Changing a nanobody against a Eubacteriales nucleotide kinase

The target is a nucleotide kinase from Eubacteriales: MKRLIVVRGPMGAGKTTLCQVLLPYLQPAFWLDGDWCWKMEPFTADEAMREMVMENISFLLGQFLRAEGKDNVLFSWVLHEDAILEDLLHRLSSFRFSLHVFNLEPGEKALVERLQGDIARGAREEDVVERALERRRHYPGLRGEHLDTSRFTPEETAHVILEKLGKQ

The starting nanobody, numbered sequentially along its chain: QVQLQESGGGLVQPGGSLRLSCAASGFTFSDYFMRWYRQAPGEEREFVAFITSIEGYTNYADSVKGRFTISRDNGKNTLYLQMNSLKPEDTAVYFCVAFDTSGNESWGQGTQVTVSS

In silico complex, binder last:
């Protein structure tokens, strides 16, 4: 049975680091980060571009869900609204898979500290903290498992996910 | 409702061993992740060891790696910490802690470990 494993959360929640740690334990597996489909210059987010990106994401996930020999498909993206996830699932409706959704919800203080560290290193712009805090407010009401990652290392979080996947 | 009770602490000479136990009741023990913390006089609580809800993964503070082993028996609702090659620096009150995935935690009362020559 194919698994679509969704890791979502606000900017600074640690999605990329978690997926890097988690992927070897999921092998054989594919990983798609939704942000990879937005690598463009200049950045443009009109309606036509958003539709193209959704088509590209669903195409790549569909290819991974069809490919034999790798049953785990890891997908990371902000996905702060279930409407976006449901649109994606509708586009994938011709594929058979089990869906597993994990919401990374660090505490507010931990999130701010992570992002301020990123700003100090030049990895992110200063306005990201406000955007991330706004995005963070959406996750408690979203479908899937909710993980407070403030008290877990990435390795610990990965093993929590693996245990939940093994129980189902 | 969650109840955690540590035992097995005491006085031991440097190089000695102790085994701590944490008896759990009032919840489904096999659904919880467990940690040991310790607190020396005048210091903040320090992470010691972590174990997942089944014995699939463990993690340790660098200061105790190779000397301490966390384990659990879900059939007996008991968490353990085997402490070998004890040093004076290991002197502390040791706390058993239960965690859920939402970050809620429940603490035991602690058991004193004293390593003294």
């Amino acid at each position: 049975m194919k698994r679509l494993i969704v890791v979502r959360g606000p900017m600074g929640a640690g999605k990329t680091t978690l997926c890097q740690v988690l992927l070897p334990y999921l092998q054989p597996a594919f990983w798609l980060d939704g942000d990879w489909c937005w690598k463009m210059e200049p950045f443009t987010a009109d309606e036509a571009m958003r539709e193209m990106v959704m088509e590209n994401i669903s195409f790549l996930l569909g290819q991974f869900l069809r490919a034999e020999g790798k049953d785990n498909v890891l997908f990371s993206w902000v996905l702060h609204e279930d409407a976006i996830l449901e649109d994606l699932l509708h586009r994938l409706s011709s594929f058979r898979f089990s869906l597993h959704v994990f919401n990374l919800e660090p505490g507010e203080k931990a999130l701010v500290e992570r992002l301020q560290g990123d700003i100090a290193r030049g990895a992110r712009e200063e306005d990201v903290v406000e955007r991330a805090l706004e995005r963070r407010r959406h996750y408690p009401g979203l479908r899937g498992e909710h993980l407070d990652t403030s008290r877990f290392t990435p390795e610990e979080t990965a093993h929590v996910i693996l245990e939940k996947l093994g129980k189902q | 409702q969650v109840q955690l009770q540590e035992s097995g602490g005491g006085l031991v000479q440097p190089g000695g061993s102790l085994r701590l136990s944490c008896a759990a009741s009032g919840f489904t023990f096999s659904d919880y992740f467990m940690r040991w913390y310790r607190q020396a006089p005048g210091e903040e609580r320090e992470f010691v060891a972590f174990i997942t809800s089944i014995e699939g993964y463990t993690n340790y503070a660098d200061s105790v790696k190779g000397r301490f082993t966390i384990s659990r028996d879900n059939g007996k609702n008991t968490l353990y910490l085997q402490m070998n090659s004890l040093k004076p620096e290991d002197t502390a009150v040791y706390f058993c802690v239960a965690f859920d995935t939402s970050g809620n935690e429940s603490w035991g009362q602690g058991t004193q470990v004293t390593v003294s020559s």

All structures and shifts in binding described here are computed predictions, not measurements.

1. The first variant is T52L/G56R/N59Y/E105L. In the binder's CDR2, T52 hydrogen-bonds to target E163, G56 grazes it, and N59 hydrogen-bonds to target E156. In CDR3, E105 forms a salt bridge with target R151. The modelled interaction gets weaker, and the nanobody cannot be placed reliably. Losing polar partners may be responsible, but no single change can be blamed.

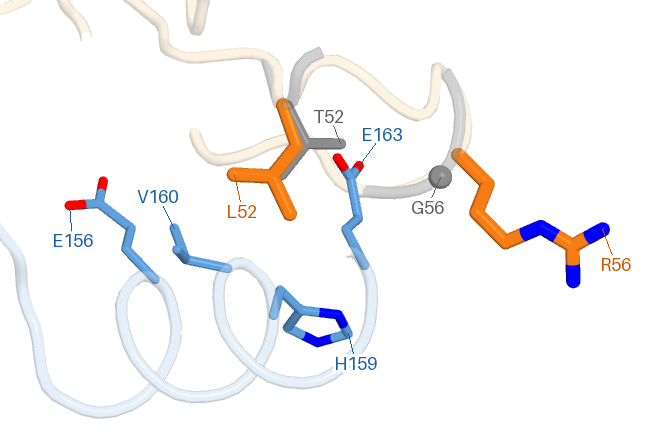
T52L and G56R laid onto the earlier pose near target E156, H159, V160 and E163, with old side chains gray, new ones orange and target residues blue. Dashes in these pictures mark polar contacts in a single prediction; the text follows the consensus of the predictions, so the two can differ.

2. F99I replaces a CDR3 residue that has no consistent contact with the target. The result is a weaker modelled interaction and an uncertain binding position. The contacts offer no explanation, though the ring might support the loop's shape.

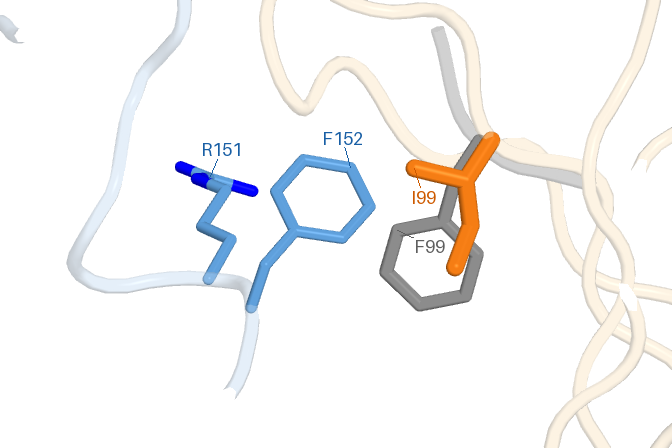
F99I with target R151 and F152.

3. F33Y adds a hydroxyl to a CDR1 ring resting against target V160. The modelled interaction strengthens, and this becomes the working design. Y33 keeps the same contact without a new hydrogen bond, so the source of the gain is unclear.

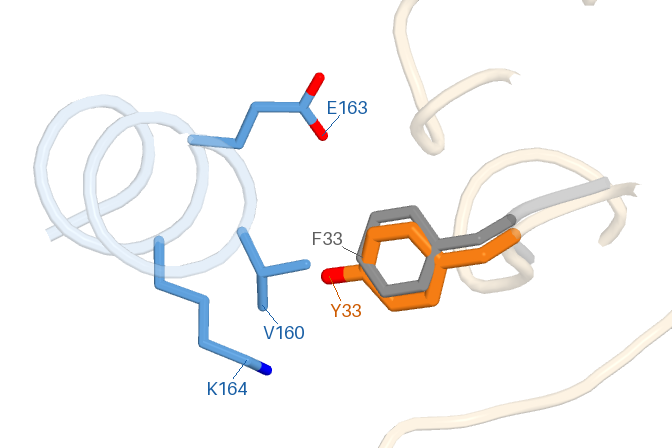
F33Y with target V160, E163 and K164.

4. G56K puts a positive charge where the binder's glycine brushes target E163. The modelled interaction becomes much weaker, with no dependable placement. Despite the nearby acid, a long side chain may not suit this part of the loop.

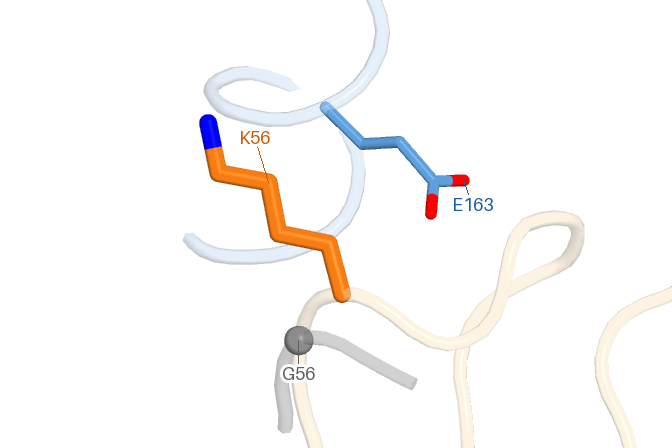
G56K with target E163.

5. G56N tries a shorter, neutral side chain at the same spot beside target E163. The modelled interaction is essentially unchanged, so glycine stays. N56 only skims target H159 and E163, while binder I54 gains a backbone hydrogen bond to E163. Asparagine may be tolerated because it readily adopts backbone angles usually favored by glycine.

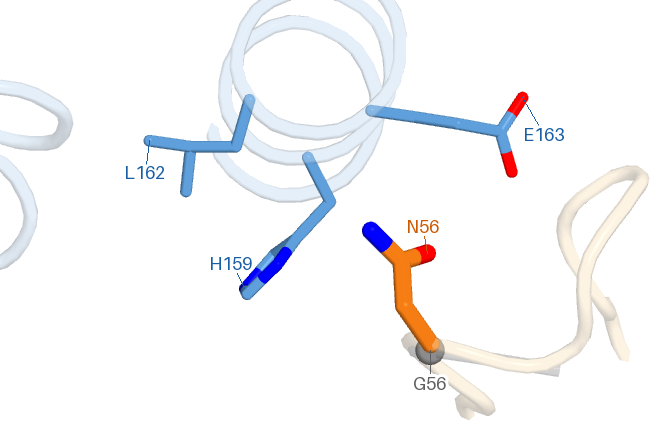
G56N with target H159, L162 and E163.

6. R35S shortens a CDR1 arginine that forms a salt bridge with target E156 and hydrogen-bonds to the backbone of target R151. This weakens the modelled interaction. Serine makes no lasting contact, and backbone hydrogen bonds also vanish from binder S53 to target E163 and from binder T101 to target H146. Arginine's reach and charge probably help seat the whole nanobody.

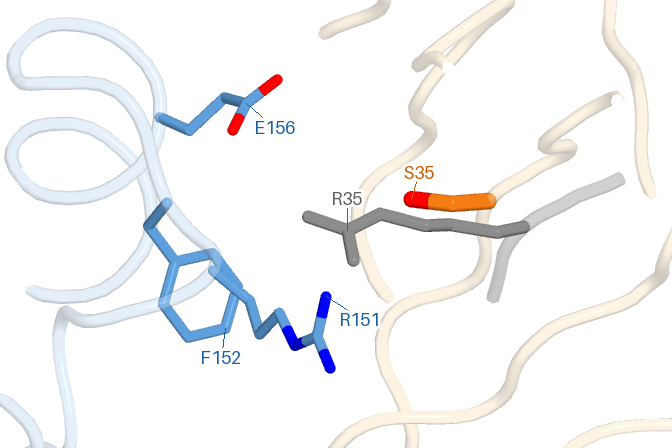
R35S with target R151, F152 and E156.

7. S53A/I54T/T101D/S102R alters CDR2 and CDR3 together. Binder S53 hydrogen-bonds to target E163, and I54 leans against it. Binder T101 lies against target L147 and hydrogen-bonds to the backbones of H146 and D148, while S102 grazes D148. The modelled interaction gets much stronger, making this the working design. A53 retains only its backbone bond to E163, but T54 now bonds to that acid through backbone and side chain. D101 keeps the L147 and D148 contacts and trades the H146 bond for a salt bridge with target K164, despite lying near the like-charged E145. R102 still only grazes D148, and binder Y33 now reaches target F152. The new polar pairings plausibly help, though the credit belongs to the set.

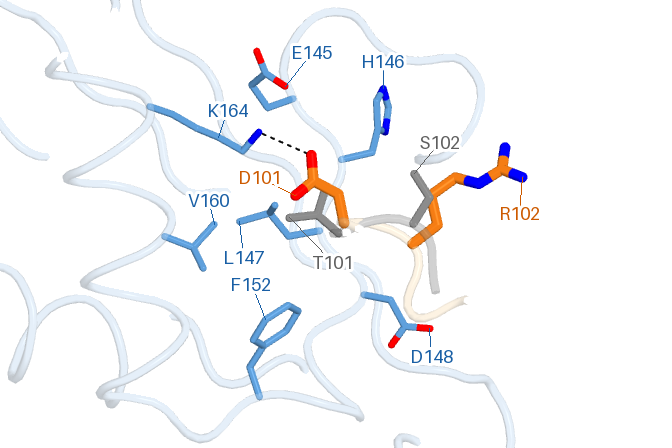
T101D and S102R with target E145, H146, L147, D148, F152, V160 and K164.

8. Y33F/T54I/D101S/R102V changes the binder residues that meet target F152 and V160 (Y33), E163 (T54), L147, D148 and K164 (D101), and, faintly, D148 (R102). The modelled interaction comes out weaker. F33 packs as before, V102 settles against target H146, and S101 bonds to the H146 backbone. However, the K164 salt bridge, the L147 packing and position 54's side-chain bond to E163 are gone, which may outweigh those additions.

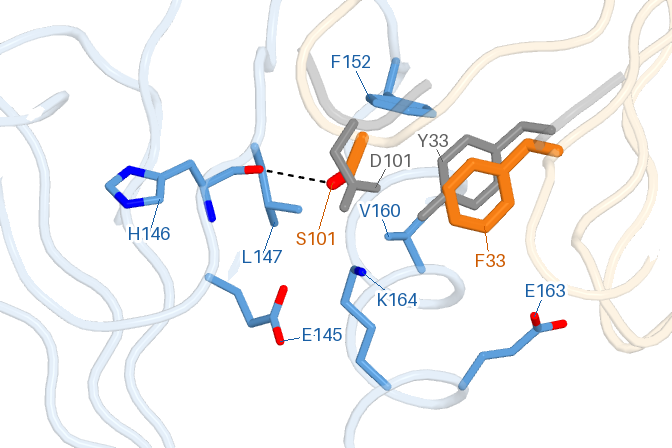
D101S and Y33F with target E145, H146, L147, F152, V160, E163 and K164.

9. Next comes Y33L/G56I/F99M/D101E. Binder Y33 covers target F152 and V160, G56 and F99 lightly touch E163 and R151 respectively, and D101 pairs with K164. The modelled interaction weakens sharply, leaving no trustworthy arrangement. Lost aromatic rings or branching at position 56 could contribute, but the effects cannot be separated.

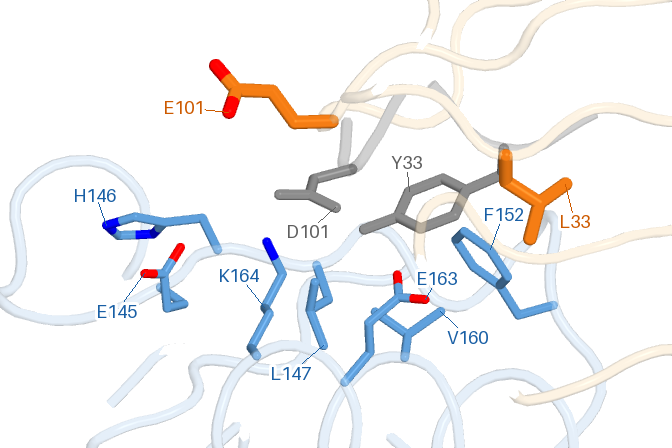
D101E and Y33L laid onto the earlier pose near target E145, H146, L147, F152, V160, E163 and K164.

10. E105S changes only the CDR3 glutamate paired with target R151. A weaker modelled interaction follows. Serine scarcely reaches R151, and a new salt bridge between binder D31 and target K167 does not compensate. The charge pairing with R151 therefore seems valuable.

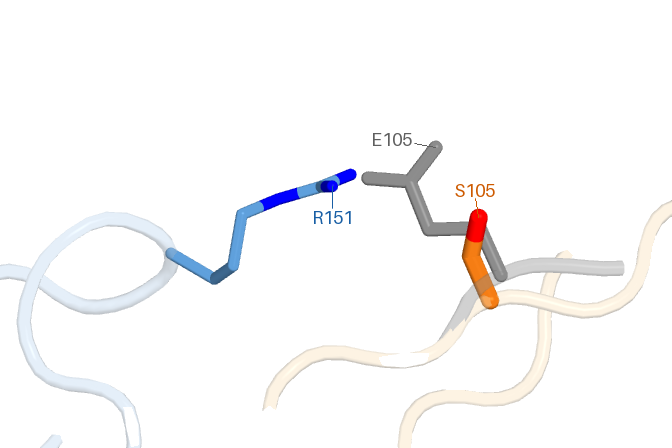
E105S with target R151.

11. E55G removes a CDR2 glutamate in marginal contact with target E163. The modelled interaction grows stronger, and G55 joins the working design. Its contact remains marginal, and binder A53 loses its backbone bond to E163, though the G56 backbone now makes one. Less repulsion between acids, or a freer loop, could explain the gain.

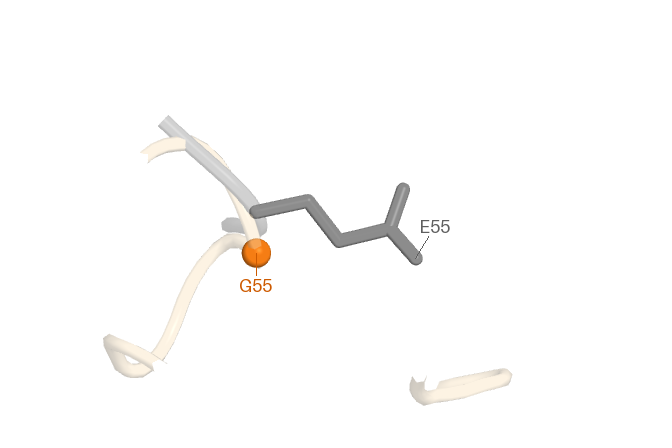
E55G, with no target residue close enough to be drawn.

12. In G56A/Y57V/G103D/E105N, the binder residues replaced are G56, bonded to target E163; Y57, lying across E155, E156 and H159; G103, grazing D148 and R151; and E105, paired with R151. The modelled interaction is far weaker, and the binding position is unresolved. Losing the R151 salt bridge is a plausible contributor, given E105S, as is losing tyrosine's broad surface.

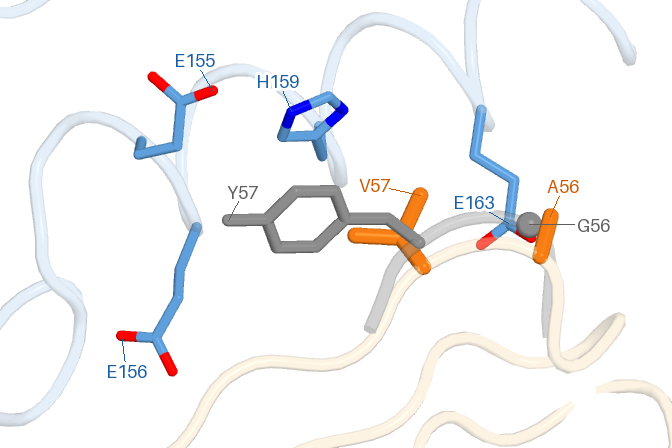
Y57V and G56A with target E155, E156, H159 and E163.

13. F50W enlarges the CDR2 ring nestled against target F152 and E156. This makes the modelled interaction much weaker. Tryptophan keeps those contacts and also reaches target V160, so lost contact is not the explanation. Its bulk may crowd a space that phenylalanine already fills.

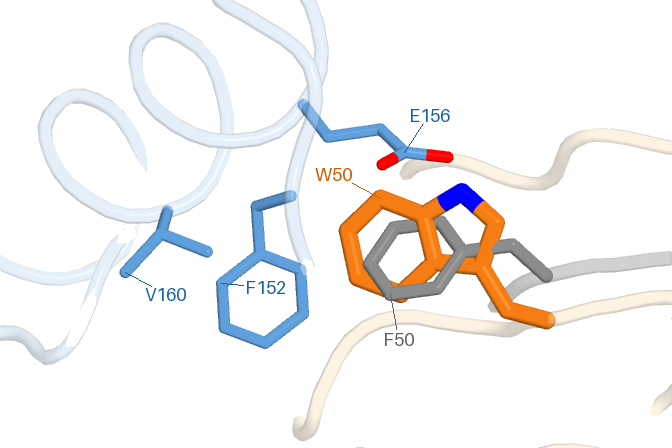
F50W with target F152, E156 and V160.

14. T54S trims a methyl from the binder threonine that hydrogen-bonds to and rests on target E163. The modelled interaction holds about steady, and T54 is kept. Serine preserves the hydrogen bonds without the packing, suggesting that the methyl adds little.

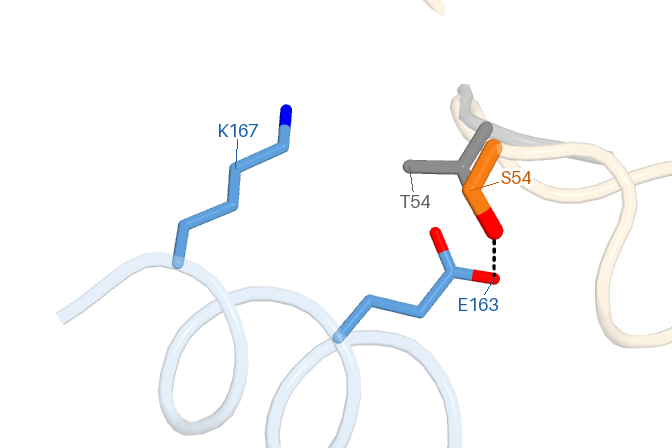
T54S with target E163 and K167.

15. Y33F/T54I/D101S/R102A revisits the binder positions facing target F152, V160, E163 and K164. By now, binder R102 lies against target H146 and forms a salt bridge with the target's own E105. The modelled interaction gets considerably weaker. F33 packs as before, but the salt bridges from positions 101 and 102 disappear, along with position 54's side-chain bond. These losses probably outweigh the contacts gained from binder S101 to target H146, D31 to K167 and A53 to E163.

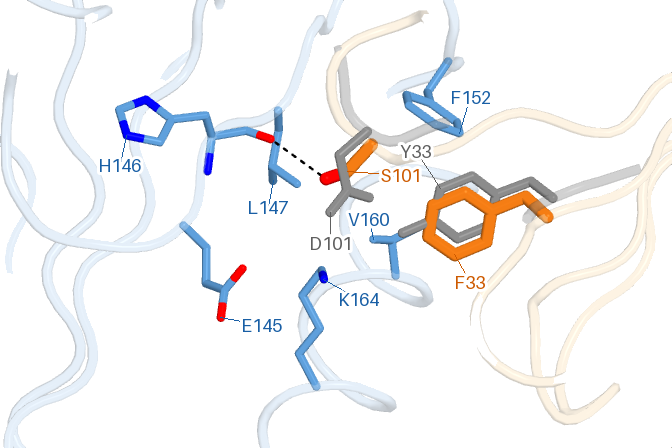
D101S and Y33F with target E145, H146, L147, F152, V160 and K164.

16. Y33L/R35T/F50Y/N59R changes the binder's rings against target F152, along with R35 and N59, both polar partners of target E156. The modelled interaction ends up far weaker, with no credible placement. Removing R35 probably contributes, as R35S suggests, but the other changes are not tested alone.

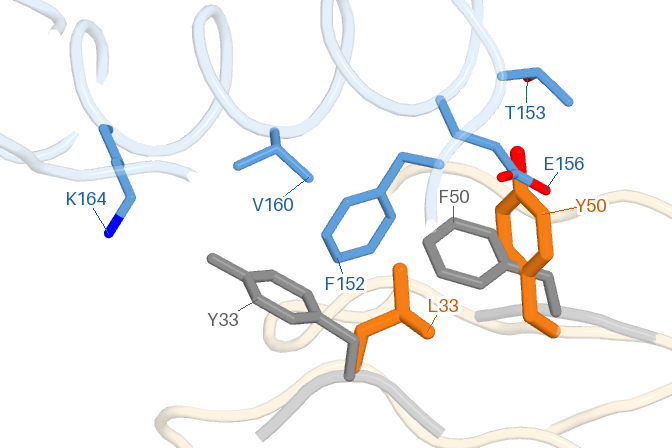
F50Y and Y33L laid onto the earlier pose near target F152, T153, E156, V160 and K164.

The best design overall carries F33Y/S53A/I54T/E55G/T101D/S102R. Its modelled interaction is much stronger than that of the starting nanobody, and confidence in the predicted interface is moderate.

Its sequence is: QVQLQESGGGLVQPGGSLRLSCAASGFTFSDYYMRWYRQAPGEEREFVAFITATGGYTNYADSVKGRFTISRDNGKNTLYLQMNSLKPEDTAVYFCVAFDDRGNESWGQGTQVTVSS

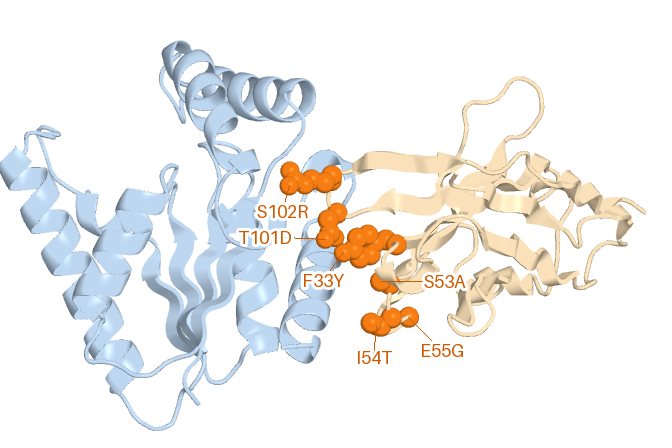
The whole final complex, with the target pale blue, the binder pale orange and side chains that differ from the start as orange spheres.

Against this target, the predictions favor aromatic packing surrounded by matched charges. Binder Y33 and F50 cover the hydrophobic patch of target F152 and V160, while Y57 lies along the helix bearing E155, E156 and H159. Binder R35 supplies a long, positive side chain for target E156, which also bonds to N59, and binder E105 supplies an acid for target R151. Binder D101 and R102 pair with target K164 and E105, although their benefit is seen only in combination with other changes. Around target E163, the predictions favor small hydrogen-bond donors, with threonine at binder position 52, threonine or serine at 54, and backbone donors from a loop with glycine at 55 and glycine or asparagine at 56. They disfavor tryptophan at 50, glutamate at 55, lysine at 56, isoleucine at 99, and shortening the binder's R35 or E105 to serine.